# Mutating a nanobody against an Rrf2 family regulator

The target is an Rrf2 family transcriptional regulator from Pseudomonadota, or possibly one domain of it: MRLTSFTDYGLRALMRMASVPERAFSTAEIADEFGISRNHLNKVVQRLARHGFVATRRGAGGGAILALPASEIGLGDLVRLLEQDQALVECFSPDGACCVTPVCRLKGKLYAAEAAFLAELDRSTLADVALPAPAPAVA

The starting binder was this nanobody: QVQLVESGGGLVQPRGSLRLSCAASGFTGPPYYMSWYRQAPGKEREMVSTIVIYTDTINYSDSVKGRFTISRDNAKNTVYLHMNSLKPEDTAVYYCNALGRGQNPWGQGTQVTVSS

Co-folded model of the target and the binder:
């Protein structure tokens, strides 16, 4: 299974926020750290805020901060959220009952593999993969 | 096991009102959020409203803003969708969804029909 860049960027941003949970991080500084588009990261942060993983502030001194403890955030649930709009197209059959064709069997196996992938991630939290705290800013 | 049960659907006249309920059971702790989706015949399932449990942040799709209100009852693990000023375009099966604690359940849906 291959994660989208949207999910990759979301996980990286959350791992940085988890490094100092009480600190707000600007999207500019996170985008600069990981070399990603600020526009792309803003969309990721908006998704995370809409679903309650981060809180955002407007204006000068604004940024994103974790909205709940990193130990409460399951990695599998983050991937479920961030990949949700990357729809896995379910098998569509006119009769709706065909699960004995080779195509239906393959999709069944892939669905089970995806479930196993997510179940393994469910064993870990964001706290388990938090980045080290960044170096103090030079005054 | 984890279950979501929708109720409150039915037939209603245009500009009428309806209240849907979604009762959650079997979670080992609160989910991160609960959502309402709908699917009209021949269309893809679309998000209607989401409530974030940890922060009470609420989001609506543009098509229902100002007409629908989501709320919850903490004591009953229940989320409500108050639908006002209903239009024929709101006719769909309405589904409840939640995410959290390694679970992403869907309800079986409740039919809402707005007849002209």
């Amino acid at each position: 299974m291959r994660l989208t860049s949207f999910t990759d960027y979301g996980l990286r941003a959350l791992m940085r926020m988890a490094s100092v949970p009480e600190r707000a991080f600007s999207t500019a500084e996170i985008a600069d750290e990981f070399g990603i588009s600020r526009n792309h990261l803003n969309k990721v942060v908006q998704r995370l805020a809409r679903h309650g993983f981060v809180a955002t502030r407007r204006g000068a001194g604004g940024g994103a901060i974790l909205a709940l403890p990193a130990s409460e955030i399951g990695l599998g649930d983050l991937v479920r959220l961030l990949e949700q709009d990357q729809a896995l197209v379910e098998c569509f059959s006119p009769d709706g009952a065909c699960c004995v064709t080779p195509v239906c069997r393959l999709k069944g196996k892939l669905y089970a593999a995806e479930a196993a992938f997510l179940a393994e991630l469910d064993r870990s939290t964001l706290a388990d993969v938090a980045l080290p705290a960044p170096a103090p800013a030079v005054a | 096991q984890v279950q979501l049960v929708e109720s409150g659907g039915g037939l209603v006249q245009p500009r009428g009102s309806l209240r849907l309920s979604c009762a959650a059971s079997g979670f080992t702790g609160p989910p991160y959020y609960m959502s309402w989706y709908r699917q009209a015949p021949g269309k893809e399932r679309e998000m209607v409203s989401t409530i974030v449990i940890y922060t009470d942040t609420i989001n609506y799709s543009d098509s229902v803003k100002g007409r629908f209100t989501i709320s919850r009852d903490n004591a009953k693990n229940t989320v409500y969708l108050h639908m006002n000023s209903l239009k024929p375009e709101d006719t769909a099966v309405y589904y409840c969804n939640a995410l959290g604690r390694g679970q992403n359940p869907w309800g079986q849906g409740t039919q809402v029909t707005v007849s002209s």

The site on the target combines helix residues Arg50, His51, Glu72, Asp77, Arg80 and Leu81 with loop residues such as Gly52, Phe53, Leu68 and Gln84. The nanobody met it with all three binding loops (CDRs) and with framework Tyr37, which hydrogen-bonded to the target's Gln84. Numbering runs sequentially along each chain, without an antibody scheme, and every mutation was made in the binder. All structures and binding effects here were computed, not measured.

Trial 1. Following Tyr33His, the predicted complex was about as stable as the starting one. In CDR1, Tyr33 had packed against the target's His51 and Leu81. The smaller, more polar histidine kept only His51, and the binder's Tyr54 lost a hydrogen bond to target Glu72. Neither loss carried an evident cost, but the starting design stayed in place.

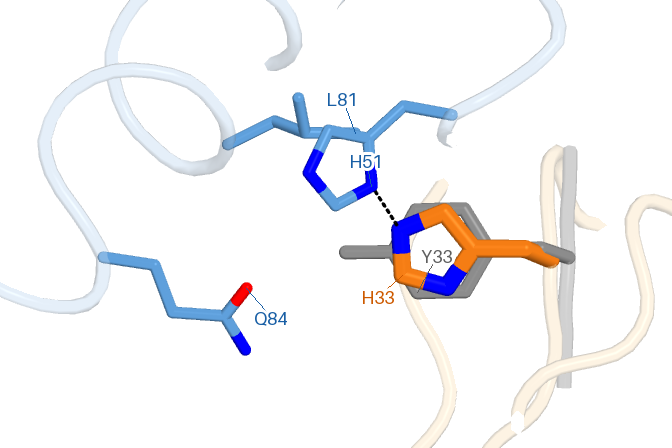
Tyr33His near target His51, Leu81 and Gln84, with the old side chain in gray, the new one in orange and target residues in blue. Only one of the repeated predictions is pictured each time, with dashes for its possible hydrogen bonds; the discussion ignores those that don't recur across predictions.

Trial 2. For Tyr32Lys, predicted binding held steady. Tyr32, in CDR1, had packed against target Phe53, Leu68 and Asp77, hydrogen-bonding to Asp77 and the backbones of Glu72 and Gly74. Lysine only grazed this area. The binder shifted, however, and its Tyr33 took over both backbone bonds, which may have compensated. The mutation was not kept.

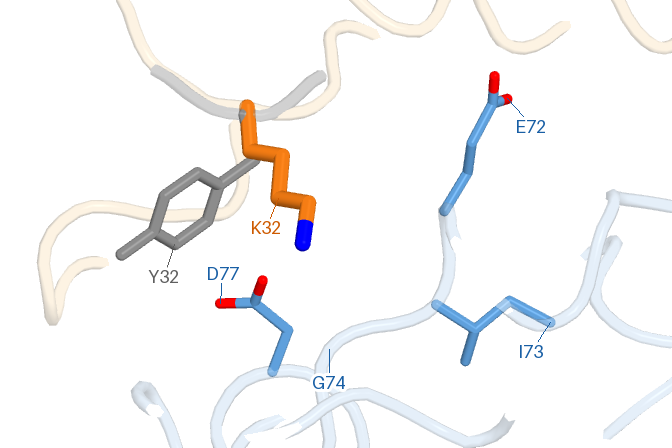
Tyr32Lys near target Glu72, Ile73, Gly74 and Asp77, with the old binder laid onto the new pose.

Trial 3. The bottom line on Tyr33Phe was greatly improved predicted binding. Phenylalanine packed against target His51 and Leu81 just as tyrosine had, so the contacts alone do not explain the gain. Perhaps this partly greasy spot suits a ring with no polar group to bury, which would also fit histidine's failure to help. This became the best design so far.

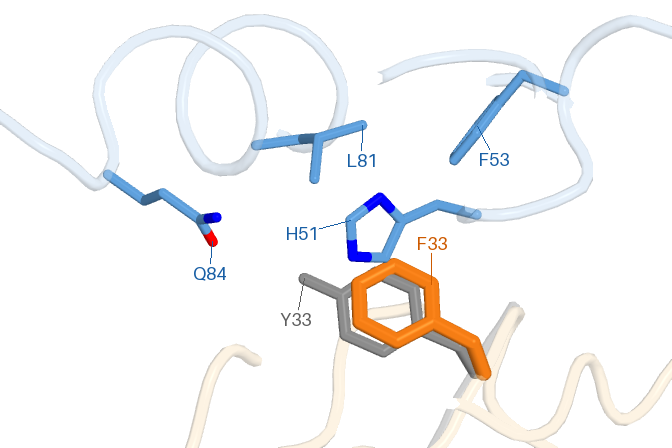
Tyr33Phe beside target His51, Phe53, Leu81 and Gln84.

Trial 4. Tyr54Gly/Gly100Pro probably left the binder holding on far less tightly, as modelled. No reliable bound arrangement emerged. Glycine removed the CDR2 ring that had rested on target Leu68, while proline constrained CDR3 at a position that had only brushed target Asp77. Either could have been responsible, and both were dropped.

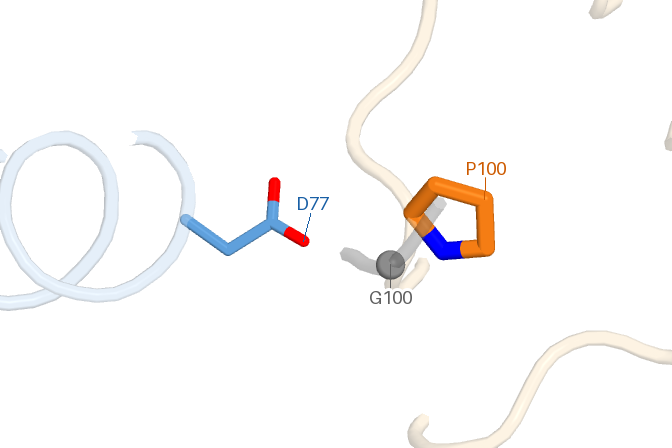
Gly100Pro near target Asp77, with the variant laid onto the earlier design's pose.

Trial 5. Following Phe33Tyr/Leu99Val, the predicted complex was far less stable than the best design so far. The binder no longer docked convincingly. Since the starting design had docked with Tyr33, that failure points to Val99, which may be too short to replace leucine's packing from CDR3 against target Asp77, Arg80 and Leu81.

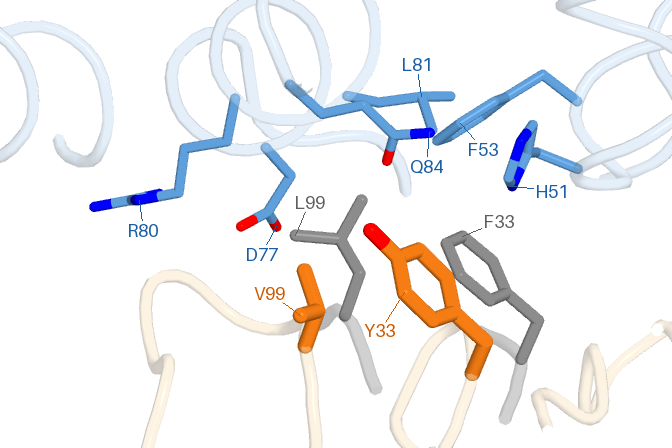
Phe33Tyr/Leu99Val with target His51, Phe53, Asp77, Arg80, Leu81 and Gln84.

Trial 6. For Asn59Asp/Leu99Tyr/Gly100Ala, predicted binding was lower. In CDR2, Asp59 formed a salt bridge with target Arg50, replacing asparagine's packing and backbone hydrogen bond there. Tyr99 reached target Phe53 and hydrogen-bonded to the backbones of Asp77 and Leu81, but stopped packing on Arg80; Ala100 still only skimmed Asp77. Meanwhile the binder's Arg101 and Gly102 lost backbone bonds to target Asp77 and Arg80, respectively. A disturbed CDR3 may have outweighed the new contacts.

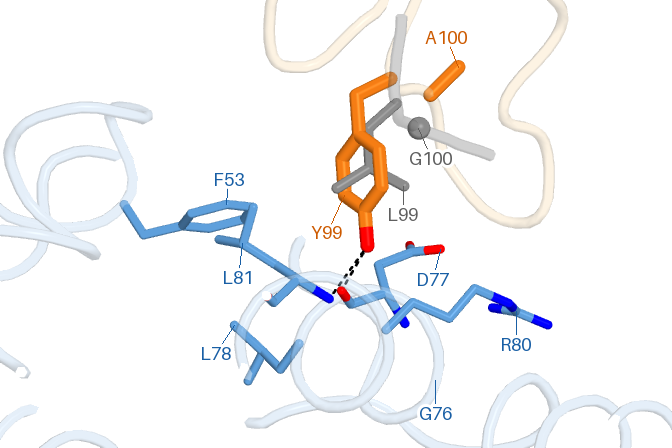
Leu99Tyr/Gly100Ala among target Phe53, Gly76, Asp77, Leu78, Arg80 and Leu81.

Trial 7. Arg101Gln/Asn104Arg came down to poorer predicted binding. Gln101 preserved the backbone hydrogen bond to target Asp77. Arg104 went from asparagine's glancing contact with target Arg80 to packing and hydrogen bonding with both Arg80 and Gln84. Those additions do not explain a decline, though moving a positive charge from near an aspartate to beside another arginine might.

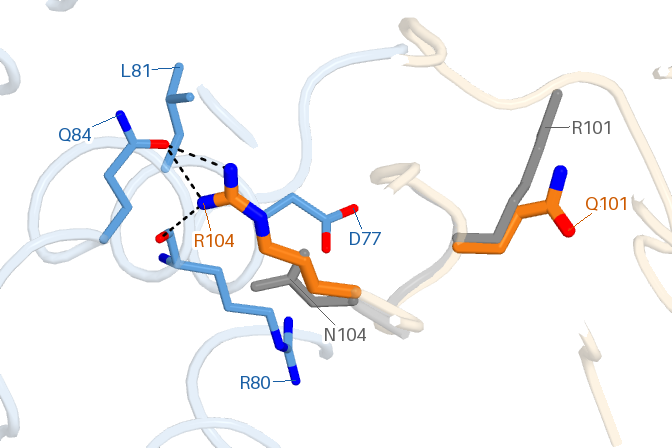
Arg101Gln/Asn104Arg beside target Asp77, Arg80, Leu81 and Gln84.

Trial 8. Ser35Phe/Arg101Leu likely loosened the predicted grip a great deal. The binder found no dependable placement. Ser35, in CDR1, had made no consistent target contact, so a bulky ring there may have crowded its neighbors. Alternatively, greasy leucine may have suited position 101 poorly, where arginine's backbone had bonded to target Asp77.

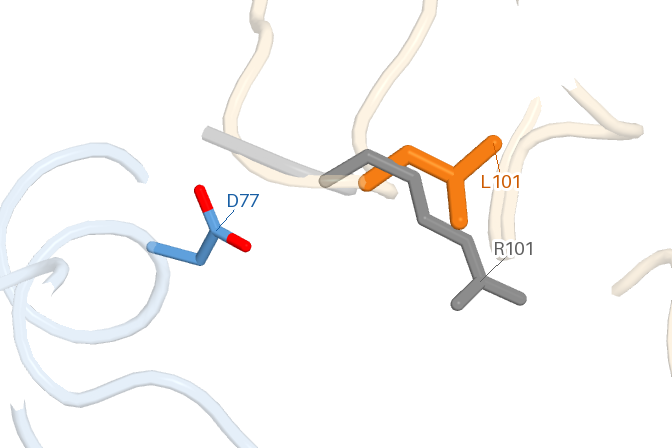
Arg101Leu near target Asp77, with the variant laid onto the earlier design's pose.

Trial 9. Following Leu99Ile, the complex was predicted to be far less stable. This change alone left no credible docking in place of leucine's packing on target Asp77, Arg80 and Leu81. Isoleucine matches leucine in size but, like valine, branches right next to the backbone. Leucine and tyrosine branch farther out and both allowed docking, which suggests that shape matters here.

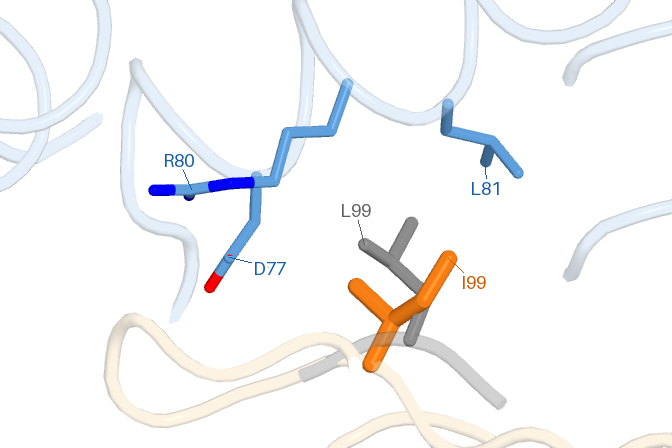
Leu99Ile beside target Asp77, Arg80 and Leu81.

Trial 10. For Met34Val/Gly102Ser, predicted binding was higher. Position 34, in CDR1, made no lasting target contact before or after. In CDR3, Ser102 kept glycine's backbone bond to target Asp77, lost the one to Arg80, and added packing and a hydrogen bond with Asp122. The binder also gave up Leu99's packing on target Leu81 and Arg101's backbone bond to Asp77. A small hydroxyl suits a carboxylate, making serine a plausible contributor, although it was not tested alone. Both mutations joined Phe33 in the best design so far.

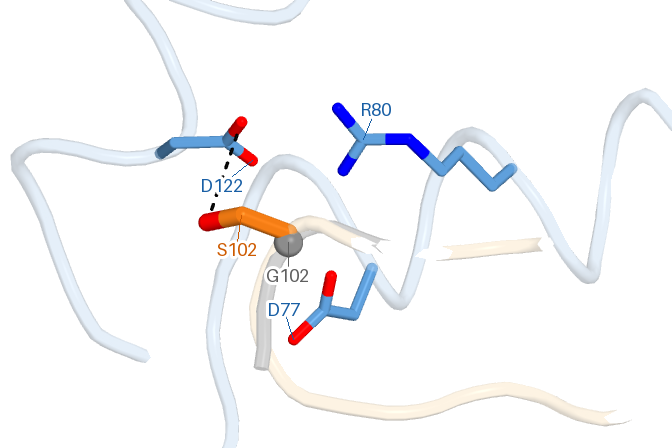
Gly102Ser with target Asp77, Arg80 and Asp122.

Trial 11. The upshot of Ser35Arg/Asn59Arg was much poorer predicted binding. No trustworthy complex formed. Ser35 had lightly touched target His51, while Asn59 had packed on target Arg50 and bonded to its backbone. Arginine may have been too bulky at position 35, repelled by Arg50 at position 59, or both.

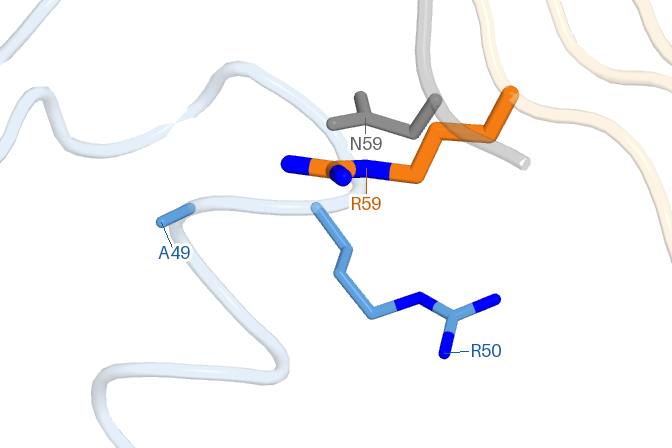
Asn59Arg near target Ala49 and Arg50.

Trial 12. Thr50Asn/Arg101Ser probably left the binder far less tightly bound, by prediction. In CDR2, Asn50 turned a faint contact with target Arg50 into a hydrogen bond to its backbone. Ser101 still brushed target Asp77 but lost arginine's light contacts with Ser71, Glu72 and Gly74. Elsewhere, the binder's Ser102 moved its backbone bond from Asp77 to Arg80, Phe33 lost packing it had acquired on target Phe53, and Tyr37 lost its bond to Gln84. These scattered losses may have added up.

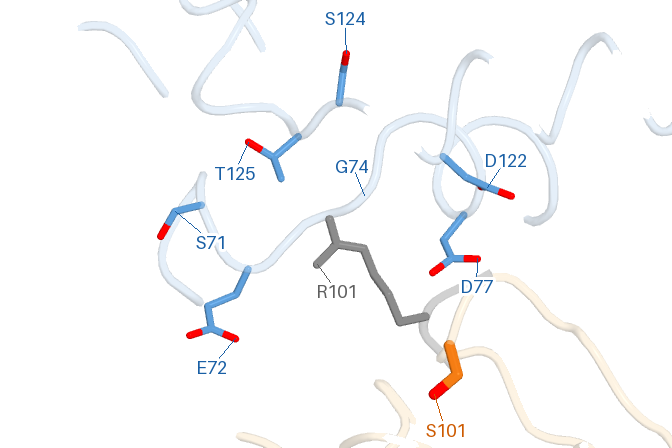
Arg101Ser with target Ser71, Glu72, Gly74, Asp77, Asp122, Ser124 and Thr125.

Trial 13. Following Tyr54Glu/Gly100Arg, the modelled complex was much less stable. Its geometry could not be settled. Glutamate put a charge where tyrosine had covered the target's hydrophobic Leu68, and arginine added bulk near target Asp77. As in trial 4, positions 54 and 100 changed together, so their effects cannot be separated.

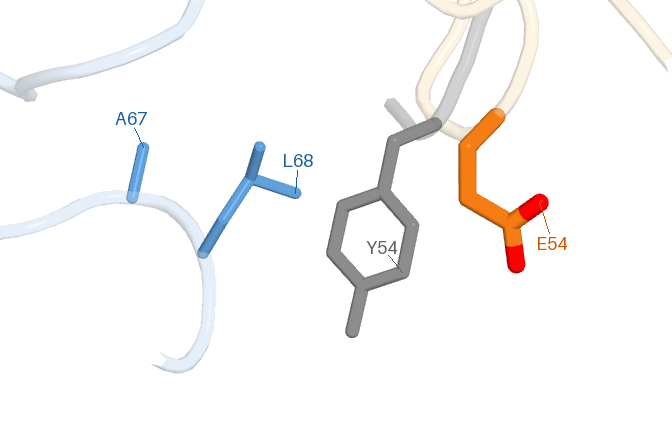
Tyr54Glu near target Ala67 and Leu68, with the variant laid onto the earlier design's pose.

Trial 14. For Tyr32Trp/Thr50Val/Asn59Asp, predicted binding was far lower. The binder had no convincing position on the target. Tryptophan lacks the hydroxyl that likely made Tyr32's bonds to target Glu72, Gly74 and Asp77, and the other two mutations altered the binder beside target Arg50. Since lysine was tolerated at position 32, lost bonds alone seem an incomplete explanation; tryptophan's bulk or the accompanying changes may have mattered.

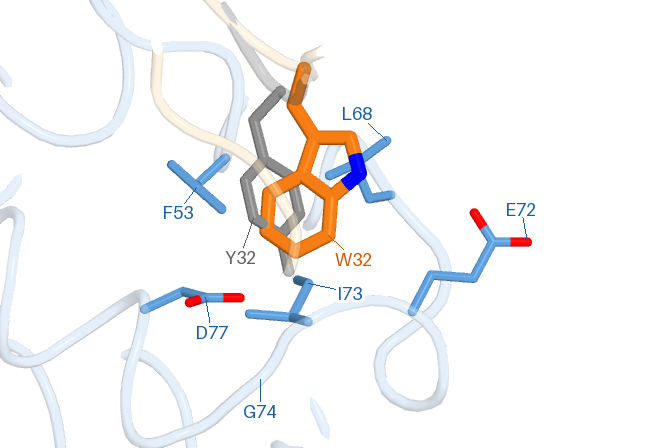
Tyr32Trp near target Phe53, Leu68, Glu72, Ile73, Gly74 and Asp77, with the variant laid onto the earlier design's pose.

Trial 15. The bottom line on Thr57Glu was essentially unaffected predicted binding. Neither residue at this CDR2 position made consistent contact with the target, so the new charge presumably had little to act on. The best design so far kept its threonine.

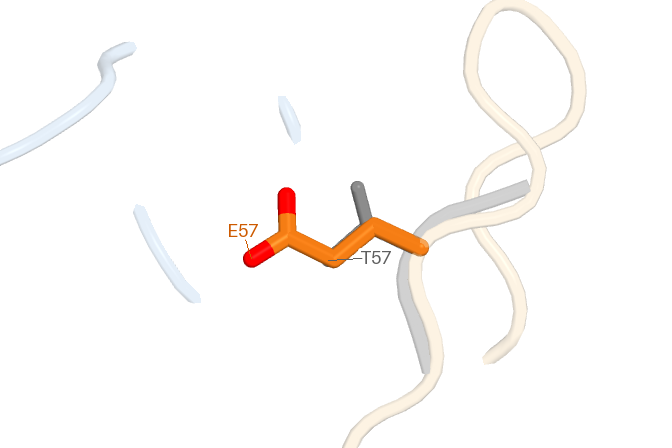
Thr57Glu, with no target residue close enough to be drawn.

Trial 16. Phe33Val/Asn59Ile/Asn104Val likely weakened the predicted hold severely. No clear binding mode remained. Valine removed the ring that had packed on target His51, Phe53 and Leu81, isoleucine had no side-chain amide to offer the backbone of target Arg50, and Val104 replaced an asparagine resting on target Arg80. The blame cannot be assigned to any one of them.

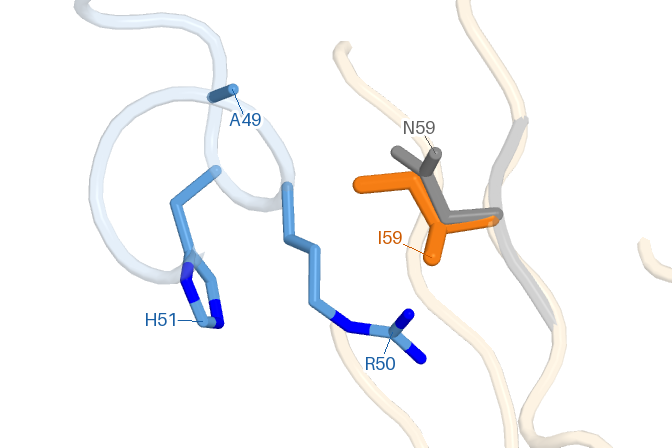
Asn59Ile near target Ala49, Arg50 and His51, with the variant laid onto the earlier design's pose.

Trial 17. Following Gly29Ser/Thr55Asn/Gly100Leu, the predicted complex was more stable. Positions 29 in CDR1 and 55 in CDR2 had no sustained target contact before or after, and Leu100 only brushed target Asp77, as glycine had. Elsewhere, the binder's Tyr54 gained packing and a hydrogen bond at the backbone of target Gly52, and Ser102 regained the backbone bond to Arg80, while Met47 lost its packing on target Arg50. The mutations may have acted indirectly through loop shape, though none can be credited alone. All three were kept.

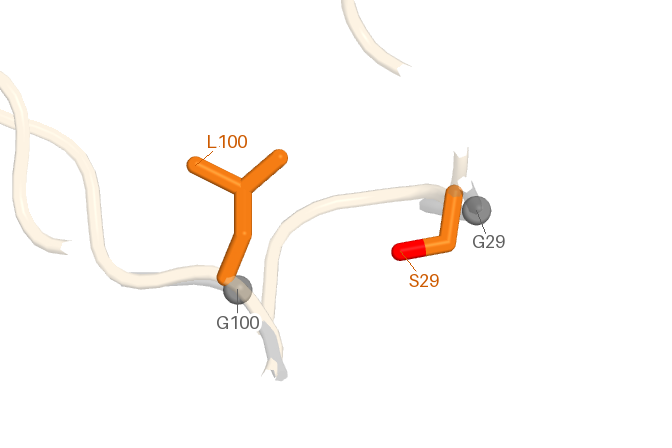
Gly29Ser/Gly100Leu, with no target residue close enough to be drawn.

The best design overall carried Gly29Ser/Tyr33Phe/Met34Val/Thr55Asn/Gly100Leu/Gly102Ser. It was predicted to bind far better than the starting nanobody, through a confidently modelled interface: QVQLVESGGGLVQPRGSLRLSCAASGFTSPPYFVSWYRQAPGKEREMVSTIVIYNDTINYSDSVKGRFTISRDNAKNTVYLHMNSLKPEDTAVYYCNALLRSQNPWGQGTQVTVSS

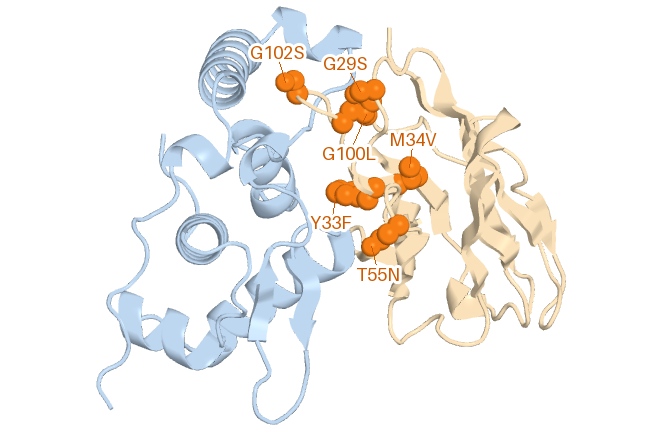
The whole final complex, with the target in pale blue, the binder in pale orange and side chains that differ from the start as orange spheres.

The predictions favor a binder with a nonpolar ring at position 33, where phenylalanine covered the target's His51, Phe53 and Leu81, and leucine at 99, against Phe53, Asp77 and Arg80. These two positions have the clearest evidence from single mutations. Around them, the favored design used Tyr32 to pack and hydrogen-bond near target Leu68, Glu72 and Asp77, although lysine was tolerated there. It also set Tyr54 against target Gly52 and Leu68, neutral Asn59 against Arg50, Tyr37 against Gln84, and small, polar Ser102 against Asp77, Arg80 and Asp122.

The predictions argue against side chains that branch next to the backbone at binder position 99. Less firmly, because the mutations came in combinations, they discourage bulky residues at 35 and replacing Tyr54, Asn59 or Arg101. They also caution against chasing an extra salt bridge or hydrogen bond at the expense of the contacts already holding the loops to the target.